# Designing a minibinder for an EthD domain protein

The chemical problem at this site is to cover nonpolar side chains that lie among charged ones. On a mostly helical surface, valine, alanine, methionine and proline sit beside lysine, arginine and aspartate. The target is an EthD domain-containing protein from the fungal group leotiomyceta, and the binder has 77 residues. All structures and changes in binding here are predicted, not measured.

Target sequence: MESQQLLALTICGYKKSDISEEDYRHYMTKVHAPLVAGLMEKYGFVSWNMTHNTSATRPEMAKLYDPQFANVADYDAIVQIVFKDVDDFVRMKADPHFMKSVTPDHEKFADTKRSKYVTHLREE

Starting binder: QDLLDYLKQINPDELKKNPKKVIQQAYRLIKEEAADDDDDIDDDMIYYFAKFLYEFLKHYYGLNFTFDEFLEIVRQQ

Here is the predicted structure of the unmutated complex.
Amino acid sequence: MESQQLLALTICGYKKSDISEEDYRHYMTKVHAPLVAGLMEKYGFVSWNMTHNTSATRPEMAKLYDPQFANVADYDAIVQIVFKDVDDFVRMKADPHFMKSVTPDHEKFADTKRSKYVTHLREE
Amino acid sequence: QDLLDYLKQINPDELKKNPKKVIQQAYRLIKEEAADDDDDIDDDMIYYFAKFLYEFLKHYYGLNFTFDEFLEIVRQQ
């Protein structure tokens, strides 16, 4: 069976300098993500995940004991969103509720000027 | 009528001739969506709507406006 090719948007983000690591994680997981969840369902998103680099986990890279891993990324969080068509994401961003409630909310926790973005072809 | 579908179907010559008409129609579509969701139209929504619309129209059709000029047209709707 031939499956539809999926796309992923990966957001590599940084916390605002004036909030703690714990407050950043709490806000993203308990406040911001719930604002978006209904919209992701409305527009038929396939899946999403969120991971955080914390002061507790960052030293774990050294425990791989391999100089291959010396060039370590310093993002505070990585979010990956999977969708069938970029138009699904565009329609979500153009939703009035997203514009009113979600877009401005990013400024409460993220240093959006530092964020990096990539759209990937998801291999099956 | 879906906003994105409308925006993809615009006649480029009509957009060049009368960009305000296109902006008015797009704004009407977003107002209808907001009303269906019981959302108010506020300054944040207007700003982000203008930003989305500007980037879409510039990318697909080209525009001779700066964003500030474009935003002012949207705010006059």

Each trial alters the working design, the best so far, and is compared with it.

## The charged rim and the nonpolar patch

Trial 1, D37E in binder helix 3, leaves predicted binding about the same. Either acid forms a salt bridge with target K42 and lies near the like charge of target D95, so the extra methylene seems to change little. D37 stays.

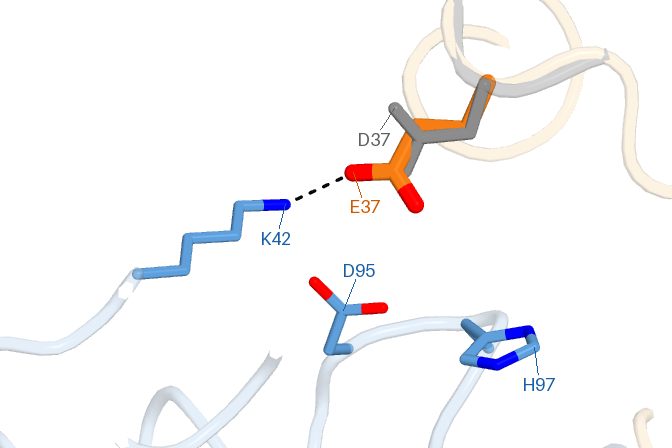
D37E beside target K42, D95 and H97, with the old side chain gray, the new one orange and target residues blue. In every panel, a dashed line is a polar contact in that particular model; the text goes by what most predictions agree on, which may be fewer bonds.

Trial 2, D2S in helix 1, is predicted to weaken binding greatly. The aspartate pairs with target R91, and the variant has no reliable placement on the target. Neutral serine cannot form that salt bridge, which may be the cause.

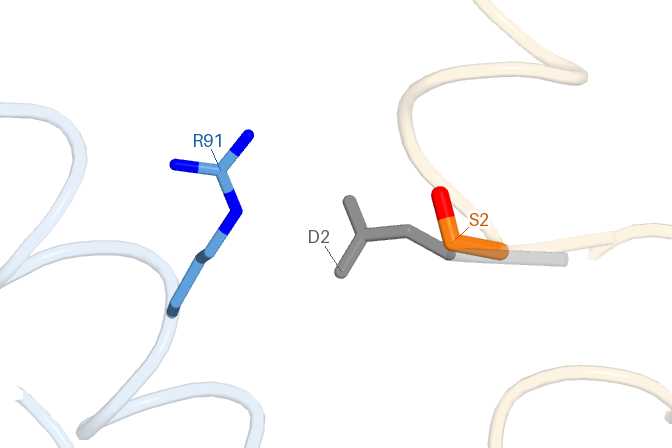
D2S near target R91, overlaid on the working design's pose.

In trial 3, D5R also brings a large predicted loss. D5 is a second partner for target R91, and reversing its charge probably turns attraction into repulsion. The complex can no longer be modelled with confidence.

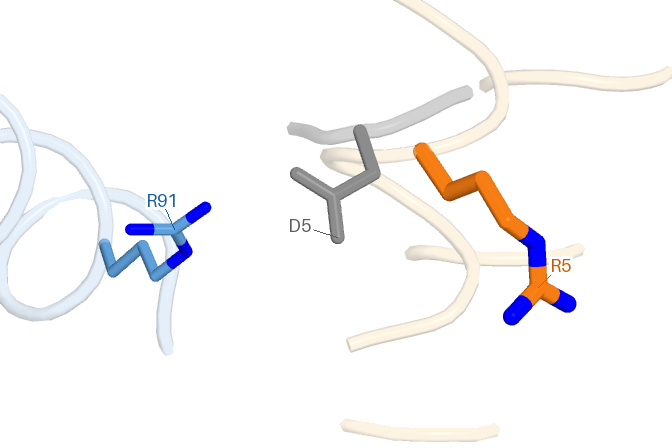
D5R near target R91, overlaid on the working design's pose.

Trial 4 makes F52L in helix 4, and predicted binding falls sharply. The phenylalanine lies against target V90, A94 and M99. Leucine is also nonpolar but yields no dependable pose, suggesting that the broad ring matters.

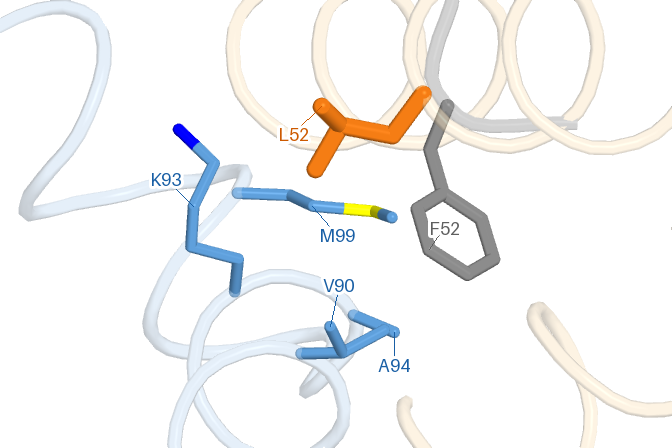
F52L near target V90, K93, A94 and M99, overlaid on the working design's pose.

L4R, in trial 5, is predicted to weaken binding severely. This helix 1 leucine rests against target D87, V90 and R91, whereas the variant's position is uncertain. Arginine presumably fits poorly over a valine and beside another arginine.

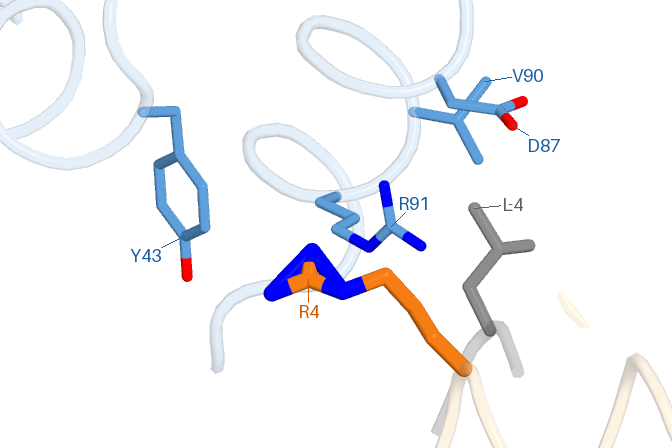
L4R near target Y43, D87, V90 and R91, overlaid on the working design's pose.

With K8D in trial 6, predicted binding is again much weaker. K8 in helix 1 forms a salt bridge with target D87, and no convincing complex emerges without it. Two facing carboxylates would likely repel.

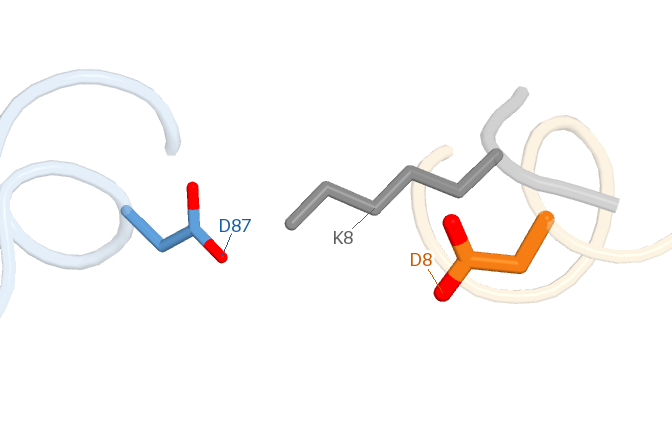
K8D near target D87, overlaid on the working design's pose.

Trial 7, F49Y in helix 4, is predicted to weaken binding drastically. F49 touches target M99, and tyrosine leaves the binding mode unresolved. Its hydroxyl may be crowded or buried without a partner. The starting binder remains the working design.

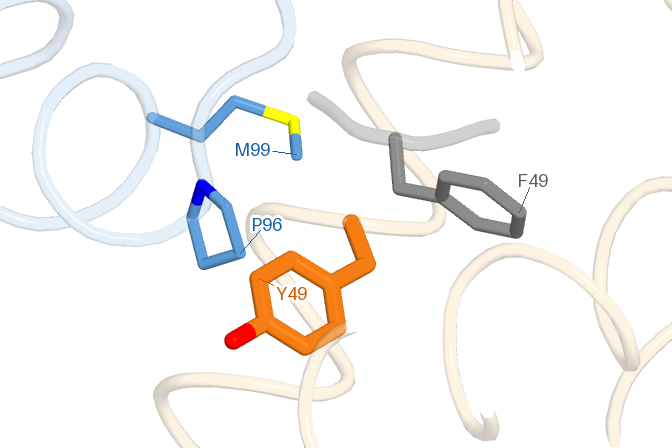
F49Y near target P96 and M99.

## The loop and the start of helix 4

Trial 8, D39V, is predicted to strengthen binding. The loop aspartate only grazes target P96, H97 and K100, while valine nestles against all three, plausibly because it suits their rings and the lysine's hydrocarbon stem. Binder D42 also trades packing against target K100 for a salt bridge, and binder Y48 loses contact with target M99. V39 joins the working design.

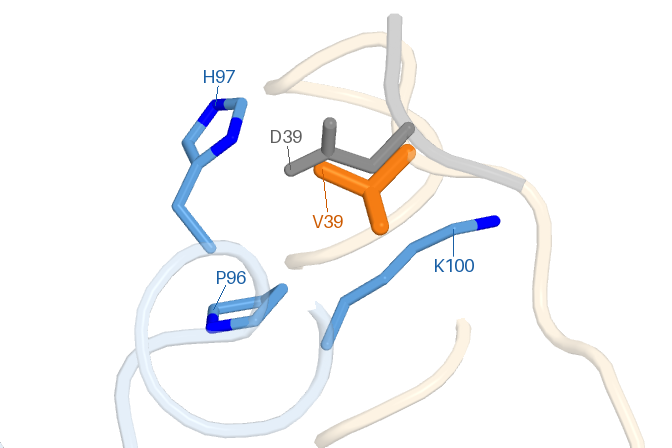
D39V beside target P96, H97 and K100.

In trial 9, M45Q is predicted to weaken binding. The helix 4 methionine covers target P96 and M99. Glutamine instead leans on target K100 and hydrogen-bonds to its backbone, which apparently does not repay the lost nonpolar contact. M45 stays.

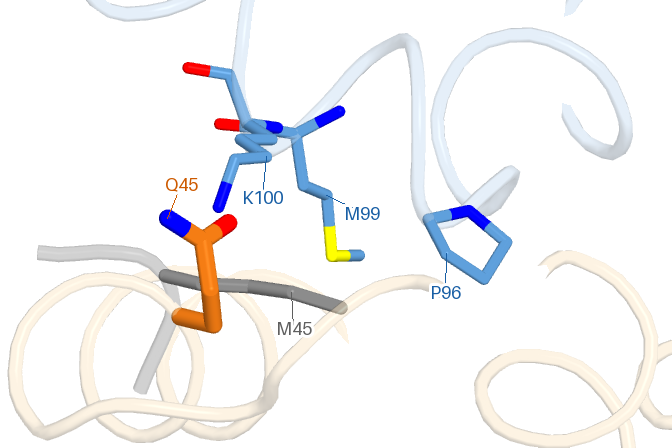
M45Q beside target P96, M99 and K100.

Predicted binding strengthens with D44Q in trial 10. The helix 4 aspartate has no lasting contact with the target, but glutamine reaches target P104, and binder D42 regains its packing against target K100. A longer, neutral side chain probably lies more easily on the proline ring. Q44 is carried forward.

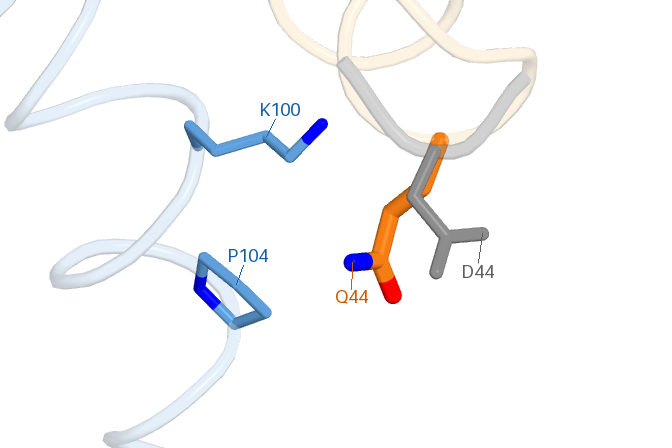
D44Q beside target K100 and P104.

## Helix 1, helix 3 and the loop

Trial 11 combines Q1S/L4V/Y60R and is predicted to strengthen binding. S1, at the binder's tip, brushes target R91 and A94, where glutamine made no steady contact. V4 keeps leucine's contacts with target V90 and R91 but not D87. Neither residue at position 60 in helix 4 engages the target consistently.

Elsewhere, binder I30 shifts from target P96 to M99, and binder F52 adds target K93. Binder K8 nears the like charge of target R91, while binder D2 lets go of that arginine, so the salt bridge from trial 2 is not always needed. No single substitution can take the credit, and all three enter the working design.

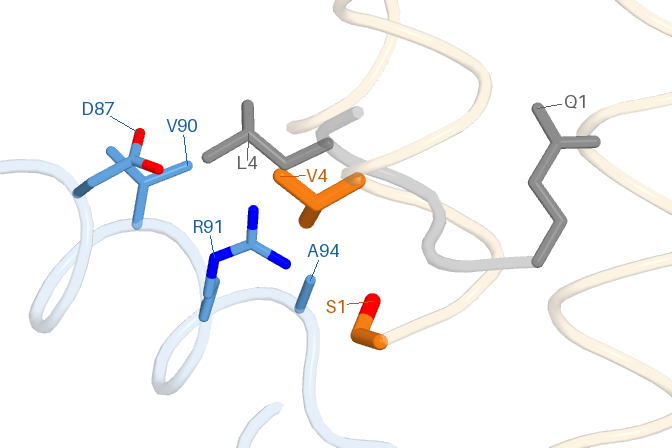
L4V and Q1S near target D87, V90, R91 and A94.

D42L, in trial 12, is predicted to weaken binding greatly. The loop aspartate pairs with target K100, and the leucine variant cannot be placed reliably. Losing a well-positioned charge is a likely reason.

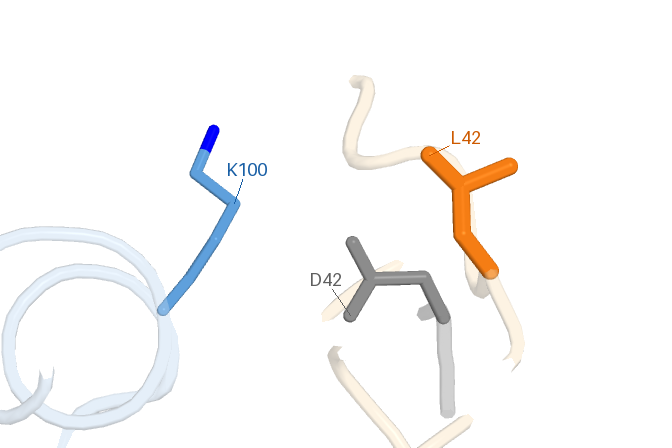
D42L near target K100.

Trial 13, L3P/E33L/D42E, brings a large predicted loss. P3, like the leucine before it, only skims target A94, though proline may disturb helix 1. L33 in helix 3 loses most of glutamate's contact with target P96. E42 keeps its charge but not the salt bridge to target K100, hinting that length matters too.

Binder D2 recovers target R91 and binder K8 moves away from it, but binder I30 leaves target M99 and binder D40 loses a backbone hydrogen bond to target K100. The blame cannot be apportioned, and the set is dropped.

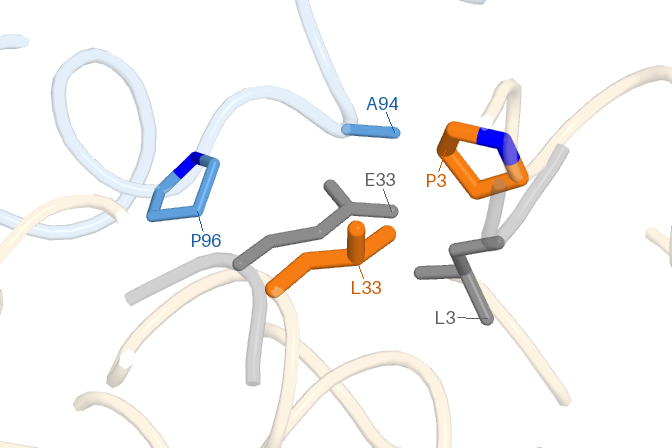
E33L and L3P near target A94 and P96.

## Helices 3 and 4 around target M99

Trial 14, F52V, is predicted to weaken binding. Phenylalanine spans target V90, K93, A94 and M99, whereas valine reaches only M99, probably too small a footprint even though binder I30 regains target P96. The loss is milder than with leucine, but the working designs differ. F52 stays.

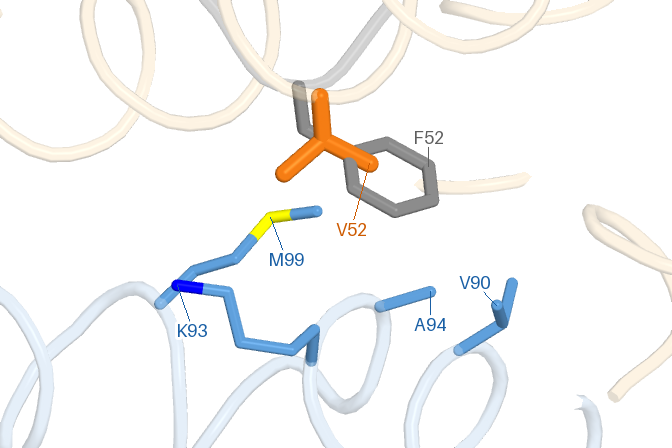
F52V beside target V90, K93, A94 and M99.

For D37F/F49Y/F52T in trial 15, predicted binding drops steeply. Binder D37, which now rests on target H97 near D95, is replaced along with both phenylalanines that touch target M99. No trustworthy pose results. Earlier trials cast suspicion on positions 49 and 52, so D37F cannot be judged separately.

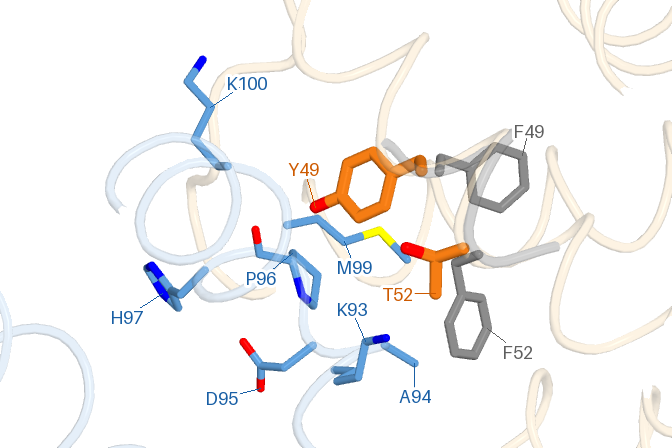
F52T and F49Y near target K93, A94, P96 and M99, overlaid on the working design's pose.

Trial 16, I30G/D42N/F52W, is predicted to weaken binding severely. Glycine removes the side chain touching target M99, asparagine removes the charge paired with target K100, and tryptophan enlarges the ring over target V90 and A94. Any of these could explain why the complex is left undefined, and none is kept.

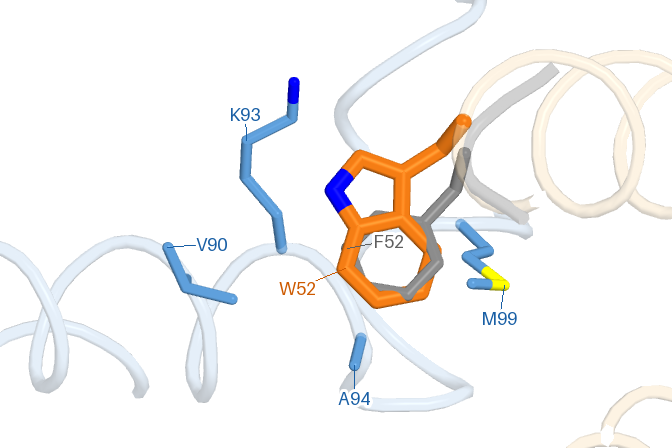
F52W near target V90, K93, A94 and M99, overlaid on the working design's pose.

Trial 17 revisits M45Q, and this time the predicted weakening is large. Methionine now packs against target P96, M99 and K100. Glutamine packs against only K100, hydrogen-bonding to it and to the backbone of target M99. Binder I30 also loses target M99, and binder E33 approaches the like charge of target D95. Again, hydrogen bonds seem a poor exchange for nonpolar coverage.

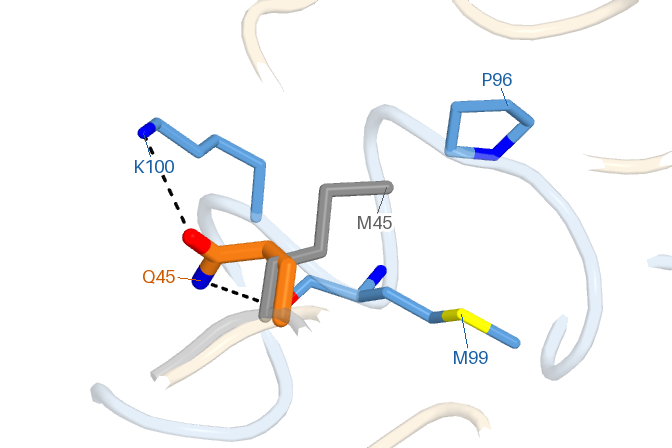
M45Q beside target P96, M99 and K100.

## The whole interface

The best design comes from trial 11 and carries Q1S/L4V/D39V/D44Q/Y60R. Its interface is modelled with confidence, and it is predicted to bind far more strongly than the starting binder.

Final binder: SDLVDYLKQINPDELKKNPKKVIQQAYRLIKEEAADDDVDIDDQMIYYFAKFLYEFLKHRYGLNFTFDEFLEIVRQQ

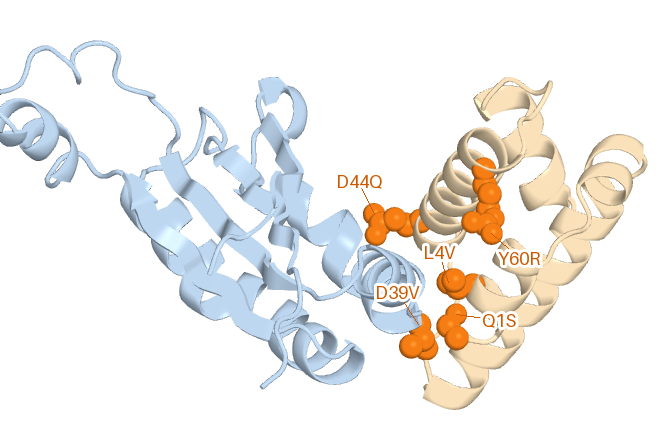
The final complex, with the target pale blue, the binder pale orange and side chains that differ from the start as orange spheres.

The predictions favor nonpolar coverage of target V90, A94, P96 and M99, with phenylalanine at binder positions 49 and 52, methionine at 45, valine at 39 and valine or leucine at 4. Binder I30, A34 and F56 also cover this patch, though none is tested alone. At the edge, binder Q44 and Y48 lie against target P104.

Around the patch, they favor matched charges: binder D5 with target R91, binder K8 with target D87 and binder D42 with target K100. They argue against reversing the charges at 5 and 8, replacing the aspartate at 42, shrinking the ring at 52, or putting arginine at 4, tyrosine at 49 or glutamine at 45.